# Reading a nanobody interface, side chain by side chain

Our target is a bacterial mRNA interferase toxin of the RelE/StbE family, from a type II toxin-antitoxin system: MFTLVVPDQFLKTANKFFNRHPDLISQLIKIIEILINDPLHPSLQLHSLKGKFKGLSAIRLAYKYRITIIMQIEKKEITLIDIGSHNNIYR

Our starting binder is a nanobody of 115 residues: QVQLQESGGGLVQAGGSLRLSCAASGSVSSEGMETWYRQAPGKQREWVATMLVGETPLYASSVEGRFTLSRDNAKNTVYLQMNSLKPEDTAVYYCNLEQGGREYWGQGTQVTVSS

The two are predicted to dock like this:
């Protein structure tokens, strides 16, 4: 089971995001539970990012929305980095 | 199996405070995540606040700065401290627990804020 790390910057971004999308809070909860127990679960659609986002991975929150993370397997830690639309989160 | 019981609701004047409790009993996990929702008559249930794993709170903008989540792990209880209450906060407040891939709901507690 992974330890979840939630930096202050992610918390600010998440509060803003979920105030615009409160219907997605239940999906966030489900995704976090899956993530800490099985980060390779197919429903997460985990994939590594390239270019200036090298070292990050992304998981699916909803059809249009992604969460970026850092996964440190040796430490069993997952750090939440950013949340947003697929088109905007990788800029 | 988990059962949730909300308490602490009541009638209060605008500007007042209440503290709601959500007590969990049964097979309670330390990694459960609790959410408060509220529903006024004739309205859709709305998100109020969520306690993520690691005791990380998220708040709806309508309550941010006025409501505070906290947890007492020894009692398996989550609290919602509600300050500076407004008539618009009048609703039945429901506690939800997500753990082990399942959701559990309390029966709700009424909060009524008079002007």
């Amino acid at each position: 089971m992974f330890t979840l790390v939630v930096p202050d910057q992610f918390l600010k971004t998440a509060n803003k995001f979920f105030n615009r999308h409160p219907d997605l809070i239940s999906q966030l909860i489900k995704i976090i539970e899956i993530l800490i127990n099985d980060p390779l679960h197919p429903s997460l659609q985990l994939h590594s990012l390239k270019g200036k986002f090298k070292g990050l991975s992304a998981i699916r929150l909803a059809y249009k929305y992604r969460i970026t993370i850092i996964m440190q397997i040796e430490k069993k830690e997952i750090t939440l980095i950013d949340i947003g639309s697929h088109n905007n989160i990788y800029r | 199996q988990v059962q949730l019981q909300e308490s602490g609701g009541g009638l209060v004047q605008a500007g007042g405070s209440l503290r709601l409790s959500c007590a969990a009993s049964g097979s309670v996990s330390s990694e459960g995540m609790e959410t408060w929702y509220r529903q006024a008559p004739g309205k859709q249930r709305e998100w109020v606040a969520t306690m993520l794993v690691g005791e990380t709170p998220l708040y709806a903008s309508s309550v941010e700065g006025r409501f505070t989540l906290s947890r007492d792990n020894a009692k398996n209880t989550v609290y919602l401290q509600m300050n500076s209450l407004k008539p618009e906060d009048t609703a039945v407040y429901y506690c939800n627990l997500e753990q082990g891939g399942r959701e559990y709901w309390g029966q709700g507690t009424q909060v009524t804020v008079s002007s």

The site is mostly helical. It offers the binder a hydrophobic stretch, including L11, F18, I25, L28, I29 and I32, with polar N15 and N19 toward one end and acidic E33 toward the other. The nanobody's CDR2 reaches from the target's L4 to those asparagines, CDR3 meets I29 and E33, and CDR1 and the framework fill in around them.

Numbering runs sequentially along each chain, with no antibody scheme. Every swap is in the binder, and each trial is compared with the best design so far, the parent sequence. All the structures and binding effects here are computed, so they may be mistaken.

## 1. L52R+Y59L+E98D

We begin with L52 in CDR2, which rests against the target's I32, and Y59, whose backbone hydrogen-bonds to N15 and N19. In CDR3, E98 lies on the target's I29, near the like charge of E33.

The variant ranks far worse, and it has no reliable placement on the target. Arginine may be a poor partner for hydrophobic I32, but we cannot separate the three swaps.

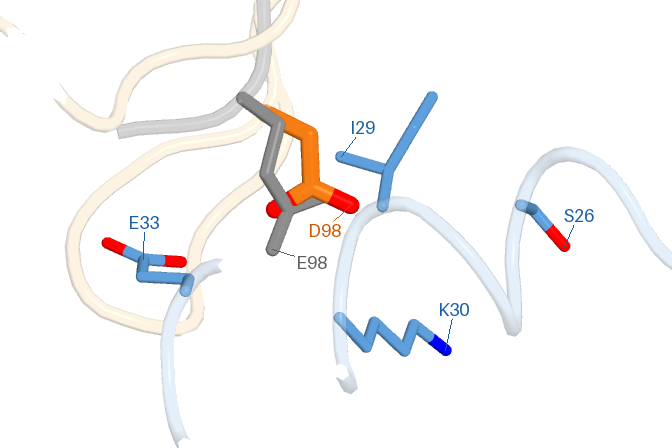
E98D is overlaid on the parent's pose, old side chain in gray and new in orange, with target residues S26, I29, K30 and E33 in blue. These views use one predicted model apiece and draw its polar contacts as dashes; some don't hold up in repeat predictions, and the text doesn't count them.

## 2. L52F+L58Y+Y59R

Now we stay within CDR2. Alongside L52 on the target's I32 and Y59 at the asparagines, we change L58, which only brushes a patch including L11, A14 and F18.

The predicted effect is strongly negative, with no trustworthy complex to inspect. The new aromatic rings might crowd the helical surface, though the arginine could also be responsible.

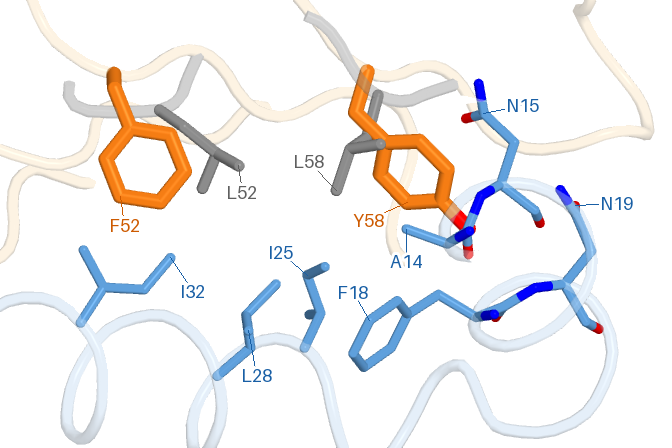
L58Y and L52F are overlaid on the parent's pose, near target residues including F18, I25, L28 and I32.

## 3. L52I

Here is a single swap: the leucine touching the target's I32 becomes its isomer, isoleucine.

This is predicted to be highly deleterious, and the binding mode becomes uncertain. Size and hydrophobicity hardly change, so we suspect shape. Isoleucine branches right next to the backbone, which may not suit this spot.

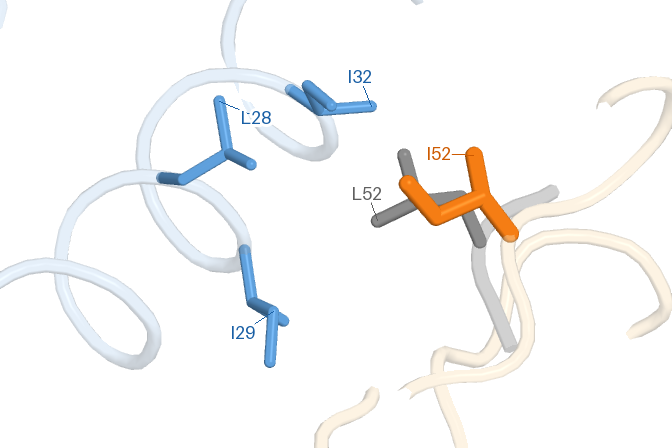
L52I is overlaid on the parent's pose beside the target's L28, I29 and I32.

## 4. L52Y+V53R+L58Y

These CDR2 residues all face hydrophobic surface. L52 meets the target's I32, V53 meets L4 on a strand, and L58 grazes the patch around L11.

The combination ranks much worse and yields no dependable pose. Added bulk and polarity along a greasy surface are a plausible cause, though no single swap can be blamed.

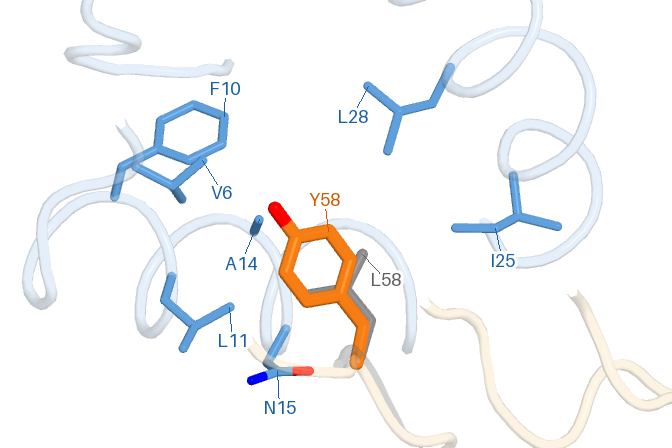
L58Y is overlaid on the parent's pose among target residues including L11, A14, N15 and L28.

## 5. T50Y+G100N+G101Y

T50, in CDR2, sits against the target's I29. The CDR3 glycines, G100 and G101, hydrogen-bond to E33 through their backbones.

We get a large negative predicted effect, and the nanobody's position is unresolved. Tyrosine may not fit where threonine did, or the loop may need the flexibility of its glycines.

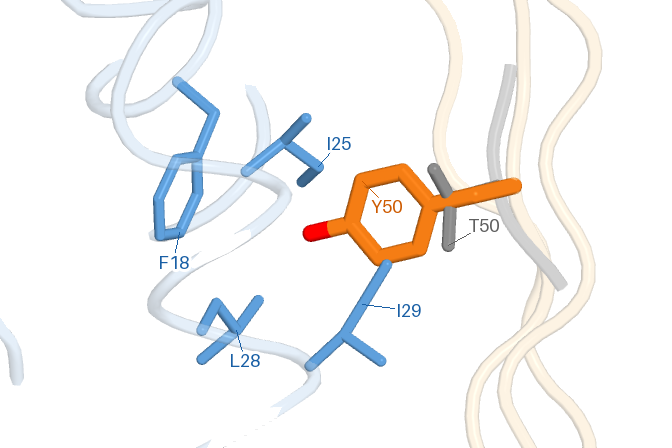
T50Y is overlaid on the parent's pose near the target's F18, I25, L28 and I29.

## 6. L52Y

What does tyrosine do at position 52 by itself? Again we are replacing the leucine that contacts the target's I32.

The design ranks far below the parent sequence, without a credible docked structure. Since both a larger ring and a same-sized isomer fare badly, the position seems to favor leucine's particular shape.

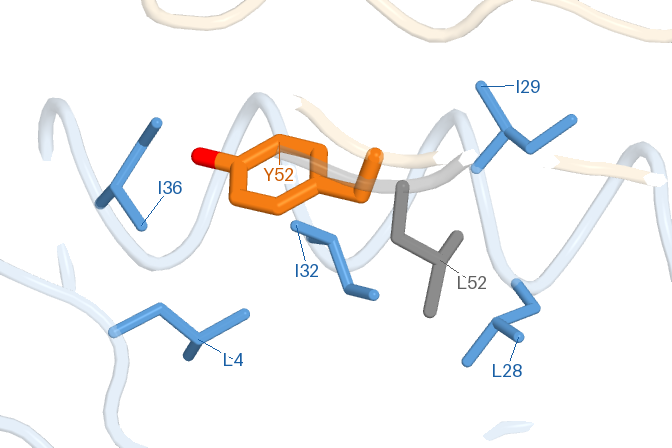
L52Y is overlaid on the parent's pose near the target's L4, L28, I29, I32 and I36.

## 7. G100R

Back in CDR3, we put arginine in place of G100, whose backbone bonds to the target's E33.

This swap is predicted to be beneficial, and it joins the parent sequence. R100 keeps the backbone hydrogen bond. A positive charge near acidic E33 is a reasonable explanation, but the model shows no salt bridge, so this remains an inference.

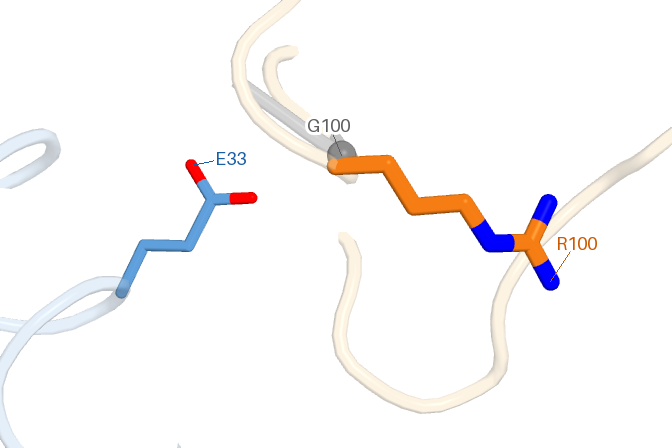
G100R is shown with the target's E33.

## 8. R100N

We now exchange that arginine, with its backbone bond to the target's E33, for the shorter, uncharged asparagine.

The variant ranks worse, so R100 stays. N100 makes the same bond, which means the contacts alone do not explain the difference. Arginine's advantage over both glycine and asparagine does fit a benefit from charge.

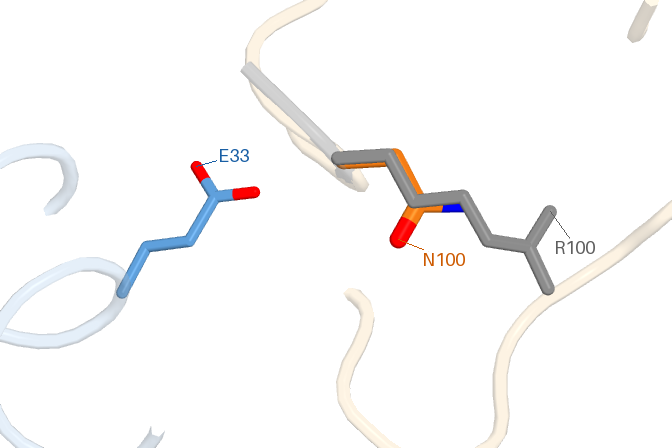
R100N is shown with the target's E33.

## 9. L58Y+Y59D+R100Y

In the current parent sequence, L58 leans on the target's L11. Y59 holds N15 and N19 through its backbone, and R100 does likewise with E33.

The predicted effect is sharply negative, and no convincing pose emerges. Losing the arginine may account for part of it, and the changes in CDR2 may add to the cost.

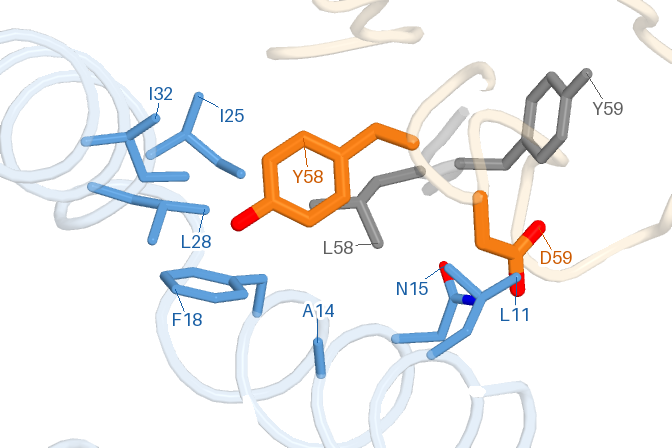
L58Y and Y59D are overlaid on the parent's pose near target residues including L11, A14, N15 and F18.

## 10. P57L+L58V+Y59L

Take three neighbors in CDR2. P57 skims the target's L11, L58 makes firmer contact with it, and Y59 bonds to N15 and N19.

Together the swaps rank far worse. L57 still only skims L11, V58 trades L11 for N15, and L59 keeps its bond to N15 but loses N19. The binder's T50 and L52 pick up I25 and L28, respectively. The loop seems to settle differently, and its extra contacts apparently do not repay the losses.

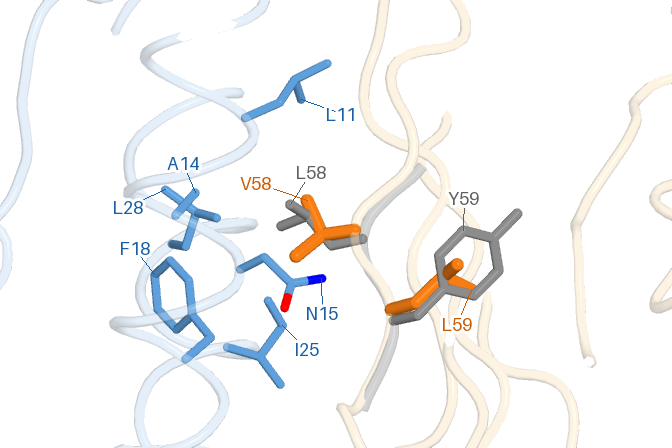
L58V and Y59L are shown with target residues including L11, A14, N15 and F18.

## 11. T50I

T50 touches the target's I29, and isoleucine makes this position larger and more hydrophobic.

The swap is predicted to be strongly deleterious. I50 still touches I29, and the binder's L58 gains N15, but look along the loop: L52 loses I32, V53 loses L4, and Y59 loses its bond to N19. The extra bulk probably displaces CDR2, an explanation that would also fit tyrosine here.

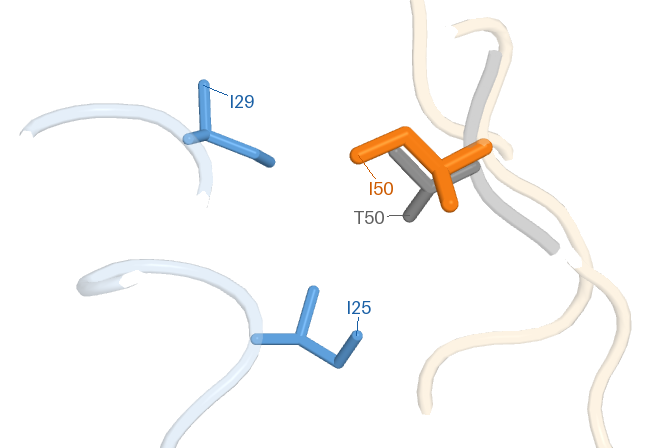
T50I is shown with the target's I25 and I29.

## 12. E98D

E98 lies against the target's I29, with its negative charge close to E33. Aspartate shortens it by one carbon.

The predicted effect is neutral, and the parent sequence stands. D98 keeps both the I29 contact and the nearby like charge, while the binder's L52 gains L28. Shortening the acid presumably leaves any repulsion in place.

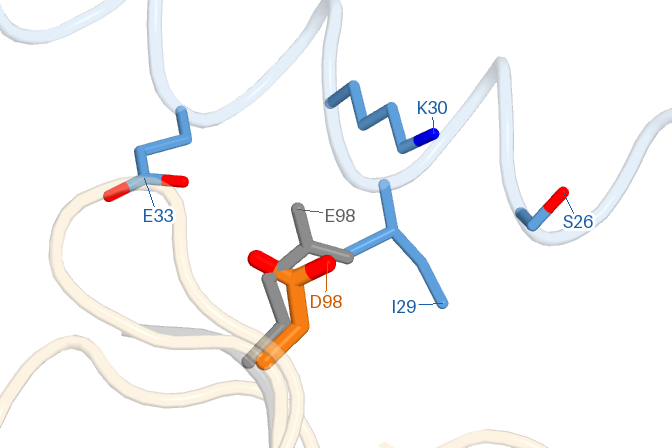
E98D is shown with the target's S26, I29, K30 and E33.

## 13. P57T+Y59W+E98F

We return to P57, at the fringe of the target's L11, and Y59, bonded to N15 and N19. With them we change E98, the acid beside I29 and E33.

This design ranks better, and all three swaps enter the parent sequence. T57 lightly touches L11 and N15, W59 preserves the backbone bonds, and the unchanged L58 gains N15 and F18. F98 lies across I29, K30 and E33. Replacing a repelling charge with a ring that covers the helix makes chemical sense, but the credit belongs to the group.

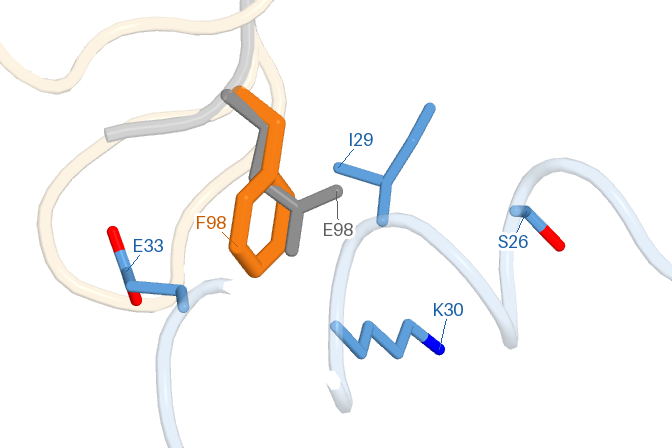
E98F is shown with the target's S26, I29, K30 and E33.

## 14. E31R+L58W+R100Y

In CDR1, E31 touches the target's M1 and by now also hydrogen-bonds to N37. L58 nestles among L11, A14, N15 and F18, while R100 bonds to E33.

The result ranks far worse. R31 keeps M1 but loses the N37 bond. W58 reaches I25 and L28 while giving up N15, and Y100 retains the backbone bond without the charge. Any of these losses could outweigh tryptophan's wider reach.

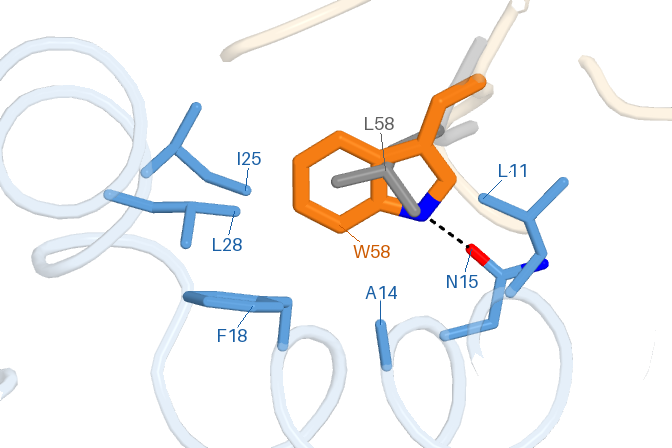
L58W is shown with the target's L11, A14, N15, F18, I25 and L28.

## 15. G101E

G101 bonds to the target's E33 through its backbone, and we give it an acidic side chain.

The swap is predicted to be neutral and is not carried forward. The backbone bond survives. You might expect repulsion from E33, but perhaps the new carboxylate points toward solvent.

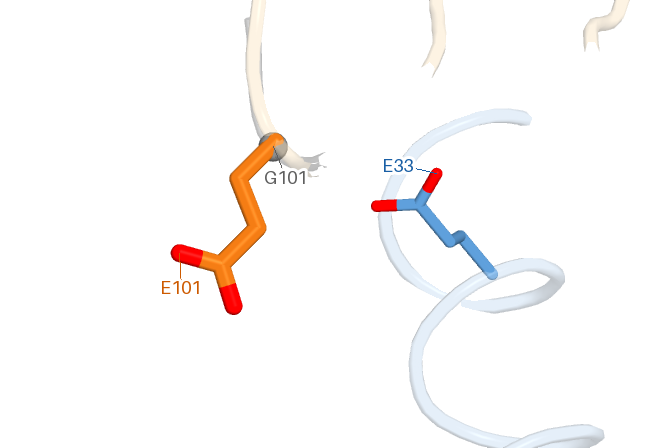
G101E is shown with the target's E33.

## 16. L52Y+R100P+G101L

Here we change L52, on the target's I32, together with R100 and G101, the backbone partners of E33.

The predicted effect is heavily negative. Y52 touches L4 and I32, but P100 only grazes E33 and L101 has no lasting contact. Elsewhere in the binder, M33 loses E33, T50 loses I29 and V53 loses L4. Proline has no backbone NH to donate, which may undo the CDR3 attachment, although L52Y was already costly alone.

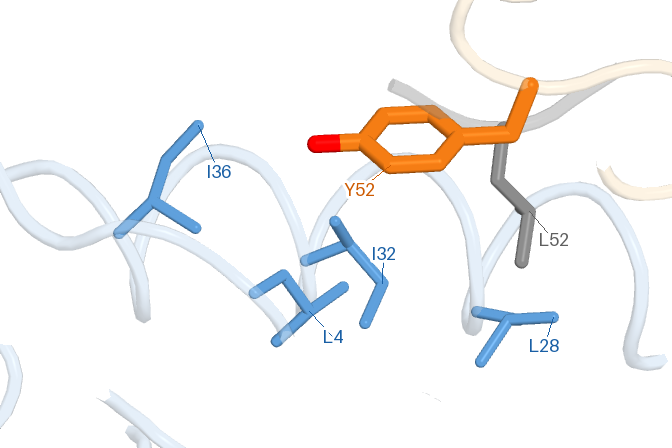
L52Y is shown with the target's L4, L28, I32 and I36.

## What this target wants

The best design overall carries P57T+Y59W+E98F+G100R: QVQLQESGGGLVQAGGSLRLSCAASGSVSSEGMETWYRQAPGKQREWVATMLVGETTLWASSVEGRFTLSRDNAKNTVYLQMNSLKPEDTAVYYCNLFQRGREYWGQGTQVTVSS

It ranks far better than the start, and its interface is predicted with confidence.

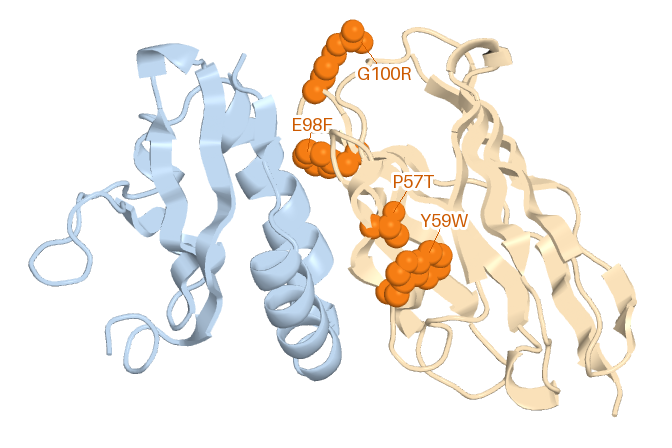
The final complex shows the target in pale blue and the binder in pale orange, with side chains that differ from the start as orange spheres.

The predictions favor a closely fitted hydrophobic center: a small threonine at binder position 50 against the target's I29, and leucine at 52 against I32. Around it, the binder's M33, W47, V53, T56 and L58 cover more of the hydrophobic surface. Every replacement of L58 fares badly, though none is tested alone.

At the polar edges, the models favor keeping the hydrogen bonds from the binder's W59 and S61 to the target's asparagines, from E31 to N37, and from the backbone at 100 and 101 to E33. Arginine is the preferred side chain at 100, while 101 accepts glycine or glutamate. Phenylalanine at 98 is favored only as part of a set with T57 and W59.

The predictions argue against added bulk at 50, against reshaping or enlarging 52, and against swaps that give up those hydrogen bonds.